Side-chain preferences of a minibinder for a BcepMu gp16 family protein

The target is a phage-associated protein of the BcepMu gp16 family from Gammaproteobacteria, or possibly one domain of it. Its site is largely helical and includes a short loop. Predicted complexes supply every structure and binding effect described here, and none is measured.

Target sequence: MNGNDVKPGQELYQQVRGGFISRGTTLAAWCREHGHNPTNARSALVGAWNGPKGQELRRRLAEDSGVIRASQAAAFG

Starting 76-residue minibinder: MKKITITVEENGKTNTFEMLVNDKALKMLKKKPKLRDQAAEDFMDELISKNPSLKKNIDYYERVKKALEKAVKEAQ

A model of the two together, with the target as the first chain:
Amino acid sequence: MNGNDVKPGQELYQQVRGGFISRGTTLAAWCREHGHNPTNARSALVGAWNGPKGQELRRRLAEDSGVIRASQAAAFG
Amino acid sequence: MKKITITVEENGKTNTFEMLVNDKALKMLKKKPKLRDQAAEDFMDELISKNPSLKKNIDYYERVKKALEKAVKEAQ
Repeated sequence: MNGNDVKPGQELYQQVRGGFISRGTTLAAWCREHGHNPTNARSALVGAWNGPKGQELRRRLAEDSGVIRASQAAAFG
Repeated sequence: MKKITITVEENGKTNTFEMLVNDKALKMLKKKPKLRDQAAEDFMDELISKNPSLKKNIDYYERVKKALEKAVKEAQ
């Protein structure tokens, strides 16, 4: 069930935006802080960039924004 | 969760920006103008990525900021 919380798409993107706001920051600010391009981050979230690095970034964004929990994102199963 | 939707015109076309916020995020957007402006910059960056000509359009950015401010105040 964990994978369904990280499905790429507009809803994930909207959730991640709001999640960062609840944490006192924004997607763009997070990207600057972590050395990522905001356009690539948006592409990863909506699924336009879906290679291994895009998938990894999408998962990290979902985790760090609080859309998914760290234990769920780290789903060592 | 509440959906904040803002709509801004661009050369006769309507651009819509959305985010899903919980109560905490909404309160922060209401109480923290700097954070709200950063969120508006994020929306504007998205628009510029699709239409680079807007990079020079300060008036359009001001409209995005005002639209977000209004949407946040009305979501109370």

The binder initially meets target Gln14, Arg17, Ile21, Ser22 and their neighbours through its second strand and first two helices. Mutations are always in the binder, and target residues are labelled as such. Each design is made from, and compared with, the best so far, called the reference.

The binder is first altered by Thr16→Val/Glu18→Gly/Met28→Leu/Glu69→Asp, which tightens its predicted grip and gives a new reference. Glu18 hydrogen-bonds to target Gln14, whereas Gly18 bonds through its backbone to target Arg17, perhaps because glycine allows a closer approach. Leu28 keeps methionine's contact with target Ser22 but leaves Gly24. Positions 16 and 69 lie off the interface, and no mutation can be credited alone.

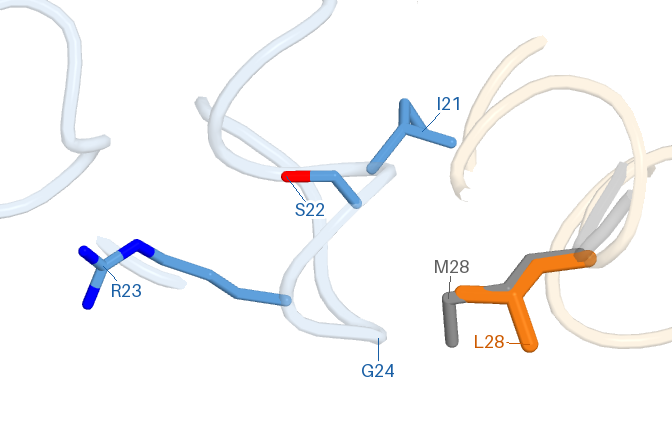
Met28→Leu beside target Ile21, Ser22 and Gly24, with the old side chain gray, the new one orange and target residues blue. Each close-up shows one of several predicted models, with close polar atoms joined by dashes; the text counts only contacts that most of the models share.

With Met19→Arg/Ala25→Gln/Asp42→Glu/Glu46→Asp, the complex is expected to be far less stable, and no reliable arrangement emerges. In the reference, Asp42 and Glu46 form salt bridges with target Arg17, and Met19 lies against it. Changing the acids' lengths and adding a positive charge nearby plausibly disrupts this cluster.

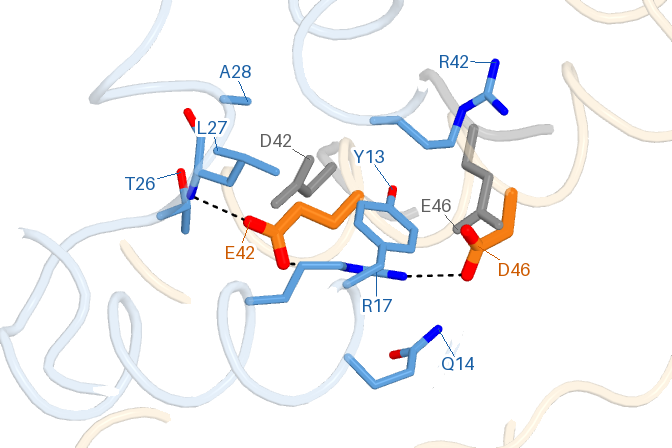
Asp42→Glu and Glu46→Asp near target Tyr13, Arg17, Leu27 and Arg42.

The model suggests that Met19→Ala/Leu28→Ile/Glu46→Arg leaves affinity far lower, again without a dependable pose. Arginine replaces an acid that touches target Tyr13, Arg17 and Arg42, so repulsion is a likely cause. Alanine also removes most of the side chain covering target Arg17.

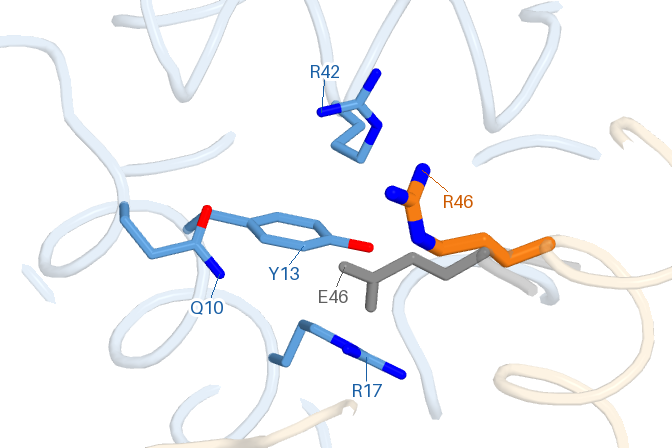
Glu46→Arg among target Tyr13, Arg17 and Arg42.

According to the model, Gly18→Asp/Phe43→Tyr/Lys50→Leu likely diminishes binding. Asp18 restores a hydrogen bond to target Gln14, but the backbone bonds from positions 18 and 42 to target Arg17 disappear, as does Met19's contact with it. Tyr43 and Leu50 behave much like their predecessors, suggesting that the exchange at position 18 is a poor one.

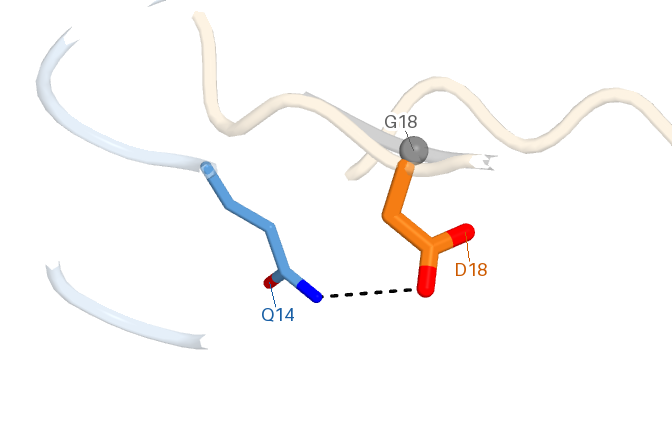
Gly18→Asp beside target Gln14.

Following Gln38→Asp/Ser53→Lys/Val64→Ile, the binder is predicted to bind more tightly and becomes the reference. Positions 53 and 64 make no lasting contact, and Asp38 only grazes target Thr26, so direct contacts explain little. The gain may come from the second helix settling differently: binder Glu41 now meets target Ala28 and forms a salt bridge with Arg32, although Glu46 loses its hydrogen bond to target Tyr13.

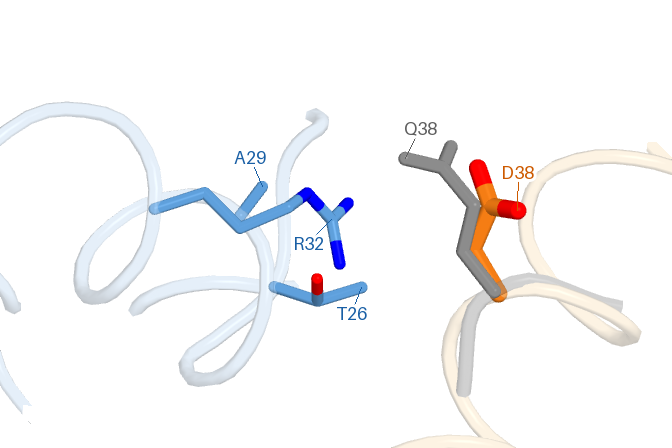
Gln38→Asp near target Thr26, Ala29 and Arg32.

Introducing Lys3→Arg/Met19→Tyr/Leu20→Glu/Asp38→Ser leaves the modelled grip about as it is, and the reference stands. Tyr19 extends from target Arg17 to Ile21, and Ser38 hydrogen-bonds to target Thr26. However, Glu20 loses leucine's backbone bond to target Gln14 and its contact with Gln15. Gains and losses may cancel.

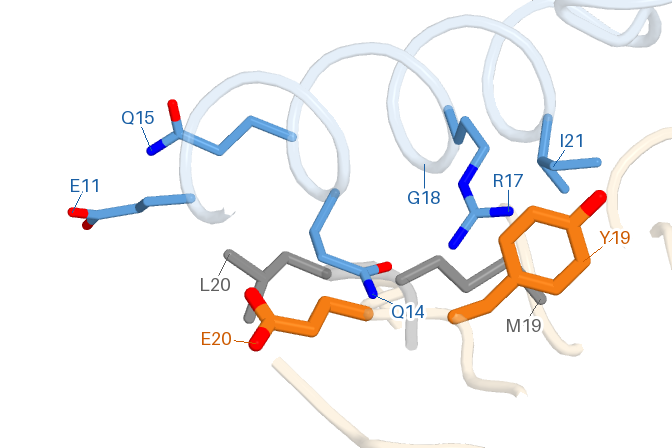
Leu20→Glu and Met19→Tyr near target Gln14, Gln15, Arg17 and Ile21.

If the binder acquires Met19→His/Leu20→Ser/Ala25→Gly, the computed complex is much less stable. His19 reaches target Arg17 and Ile21, but Ser20 loses the backbone bond to target Gln14, and Gly25 only skims target Ile21 and Ser22. Removing alanine's methyl group probably leaves a gap and may destabilise the first helix.

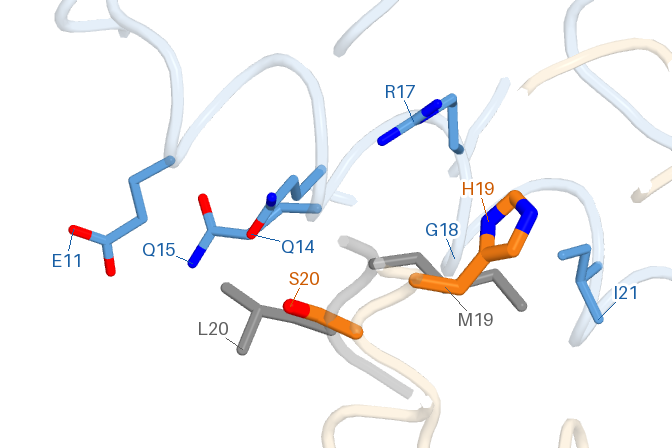
Leu20→Ser and Met19→His near target Gln14, Arg17, Gly18 and Ile21.

In the model, Lys24→Glu/Ala25→Asp/Asp45→Asn/Glu46→Arg lowers affinity sharply, and the binder cannot be placed with confidence. Arginine again replaces a salt-bridge partner of target Arg17, while Asp25 puts a charge where alanine rests against target Ile21. Either could account for the loss.

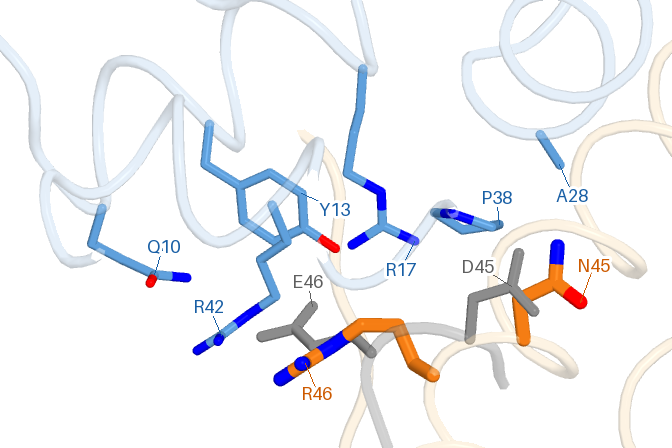
Glu46→Arg and Asp45→Asn near target Tyr13, Arg17, Pro38 and Arg42.

The predictions indicate that Ala25→Val/Leu28→Met/Asp45→Tyr greatly diminishes binding. All three positions keep their partners, and Tyr45 adds target Ala28 to Pro38, so the contacts do not readily explain the drop. Branched valine may push the helix outward, since binder Leu35 loses target Thr25 and Asp42 loses its backbone bond to target Arg17.

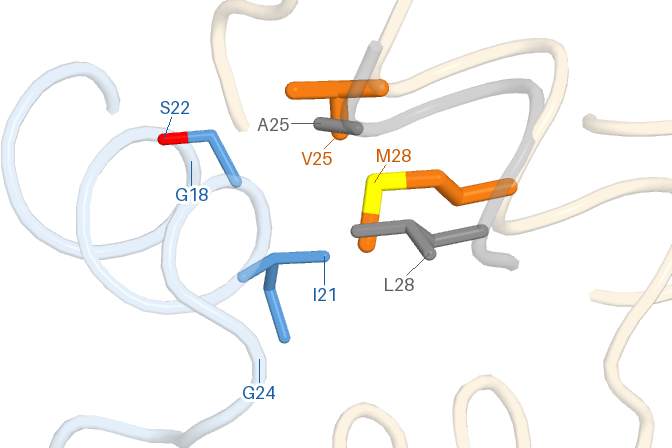
Ala25→Val and Leu28→Met beside target Ile21 and Ser22.

After Lys3→Gln/Asn22→Asp/Glu41→Gln/Lys50→Arg, the binder is expected to bind about as tightly as the reference, which is retained. Gln3 and Asp22 gain hydrogen bonds to target Gln14 and Ser22, respectively. Gln41 still touches target Ala28 but forfeits the salt bridge to Arg32, and Arg50 brings like charge close to target Arg42. The bridge thus appears dispensable, or compensated.

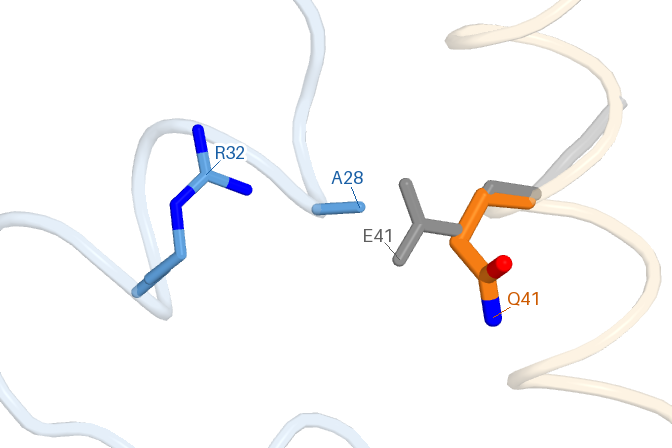
Glu41→Gln beside target Ala28 and Arg32.

The mutations Val21→Ala/Asp38→Pro/Glu41→Asp/Asp45→Ser loosen the predicted grip considerably. Pro38 rests against target Thr26, but Asp41 reaches neither target Ala28 nor Arg32, Ser45 scarcely meets target Pro38, and Ala21 leaves the interface. Shortening side chains along the second helix probably thins its contact surface.

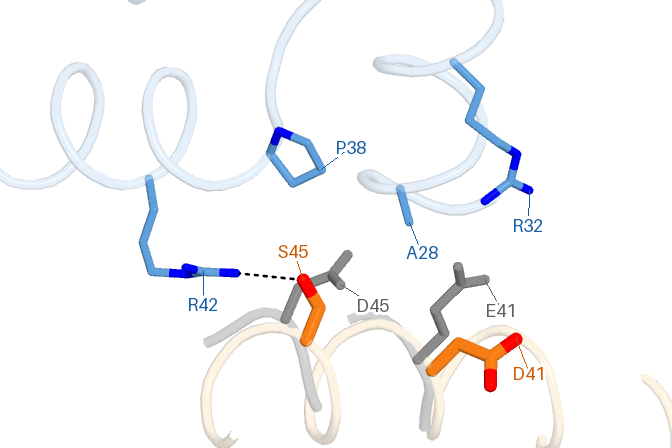
Asp45→Ser and Glu41→Asp near target Ala28, Arg32, Pro38 and Arg42.

Given Leu28→Glu/Leu29→Gln/Leu35→Tyr/Phe43→Leu, the complex is predicted to be far less stable, with no credible binding mode. The three original leucines together cover target Ile21, Ser22 and Thr25. Polar or bulkier replacements plausibly spoil this patch, while the effect of Leu43 cannot be separated.

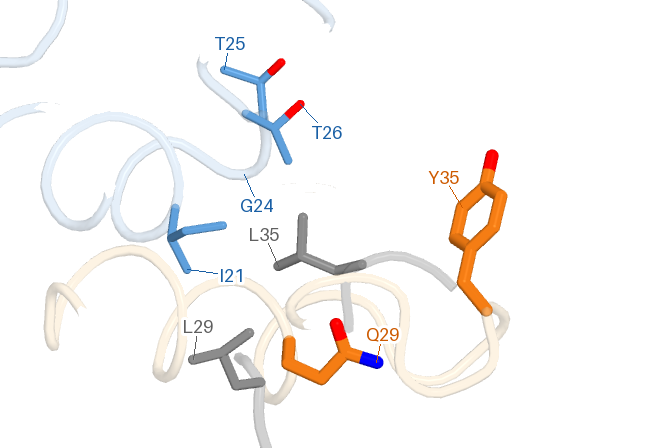
Leu35→Tyr and Leu29→Gln, overlaid on the earlier pose, near target Ile21, Gly24 and Thr25.

The model suggests that Asp38→Ser/Phe43→Leu raises affinity, and this design becomes the reference. Where aspartate only grazes target Thr26, serine sits against it and forms a hydrogen bond, as suits two small hydroxyl-bearing residues. Leu43 keeps phenylalanine's contact with target Arg17, and binder Met19 now also reaches target Ile21. Both mutations appear earlier in unimproved designs, so their benefit may depend on context.

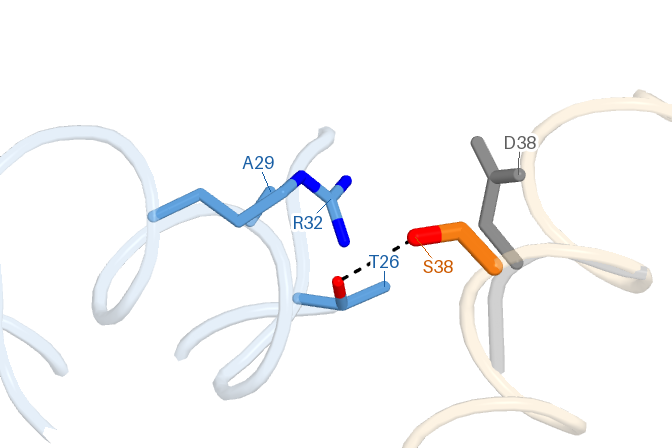
Asp38→Ser near target Thr26, Ala29 and Arg32.

By the model's account, Ala25→Ile/Leu43→Met likely weakens binding severely. Met43 still meets target Arg17, but Ile25 loses target Ile21, and binder Lys24 and Leu28 both leave target Ser22. As with valine, a larger residue at position 25 seems to displace the first helix.

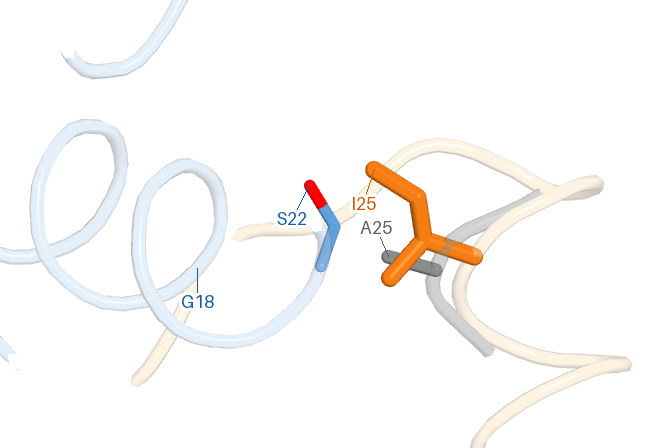
Ala25→Ile near target Gly18 and Ser22, with the old binder overlaid on the new pose.

Following Leu29→Val/Ser38→Arg/Lys50→Glu, the binder is expected to bind less tightly. Glu50 gains a salt bridge to target Arg42, but the shorter Val29 hardly reaches target Ile21. Arg38 gives up the hydrogen bond to target Thr26 and approaches the like-charged Arg32. These costs apparently outweigh the new ion pair.

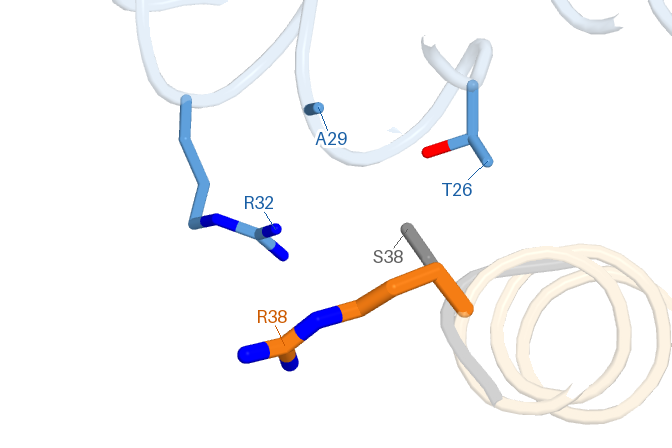
Ser38→Arg near target Thr26, Ala29 and Arg32.

When altered by Gly18→Gln/Val21→Thr/Leu28→Ile/Glu41→Tyr, the binder has a much looser predicted grip. Gln18 loses the backbone bond to target Arg17, and neighbouring Leu20 loses its own to target Gln14, suggesting that the strand is displaced. Ile28 only brushes target Ser22, and Tyr41 gives up the salt bridge to target Arg32.

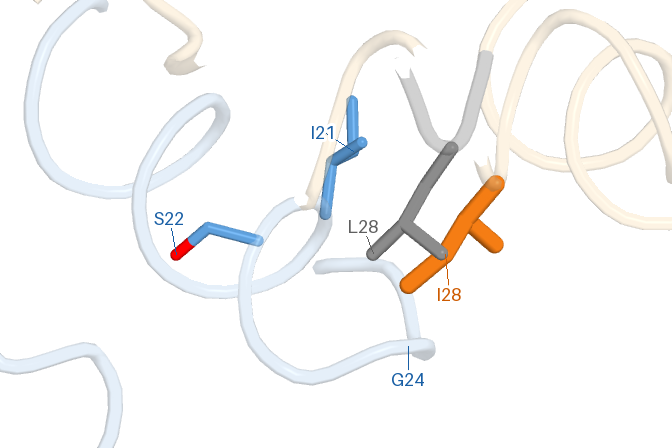
Leu28→Ile near target Ile21, Ser22 and Gly24.

The best design overall carries Thr16→Val/Glu18→Gly/Met28→Leu/Gln38→Ser/Phe43→Leu/Ser53→Lys/Val64→Ile/Glu69→Asp. Its interface is modelled with confidence, and its predicted binding is far stronger than that of the starting design.

Final sequence: MKKITITVEENGKTNVFGMLVNDKALKLLKKKPKLRDSAAEDLMDELISKNPKLKKNIDYYERIKKALDKAVKEAQ

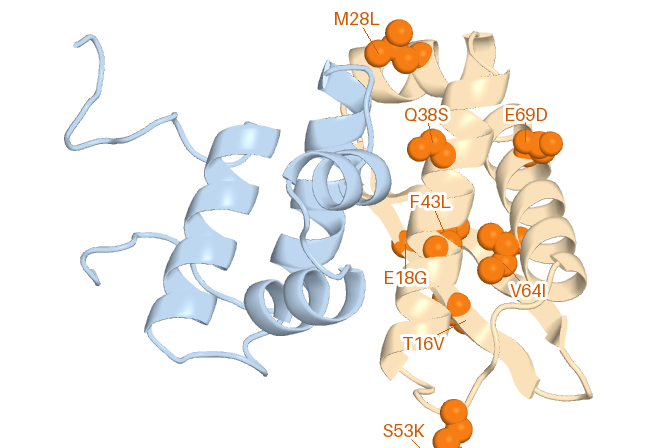
The final complex, with the target pale blue, the binder pale orange and side chains differing from the start as orange spheres.

Because mutations come in groups, the preferences of individual positions remain inferences. The predictions favor a binder that surrounds target Arg17 with the acids Asp42 and Glu46 and the nonpolar Met19 and Leu43. On the strand, they favor Gly18 and Leu20, whose backbones bond to target Arg17 and Gln14. Around target Ile21, Ser22 and Thr25, they favor Ala25 with leucines at 28, 29 and 35. A small hydroxyl at 38 suits target Thr26, and position 41 appears to need the reach of glutamate or glutamine to meet target Ala28.

The predictions argue against arginine at 38 or 46, near the target's own arginines, and against adding a side chain at 18 or making the leucine patch polar. Position 25 appears especially restrictive, since every design that replaces its alanine, whether with a smaller, larger or charged residue, is predicted to bind far more weakly.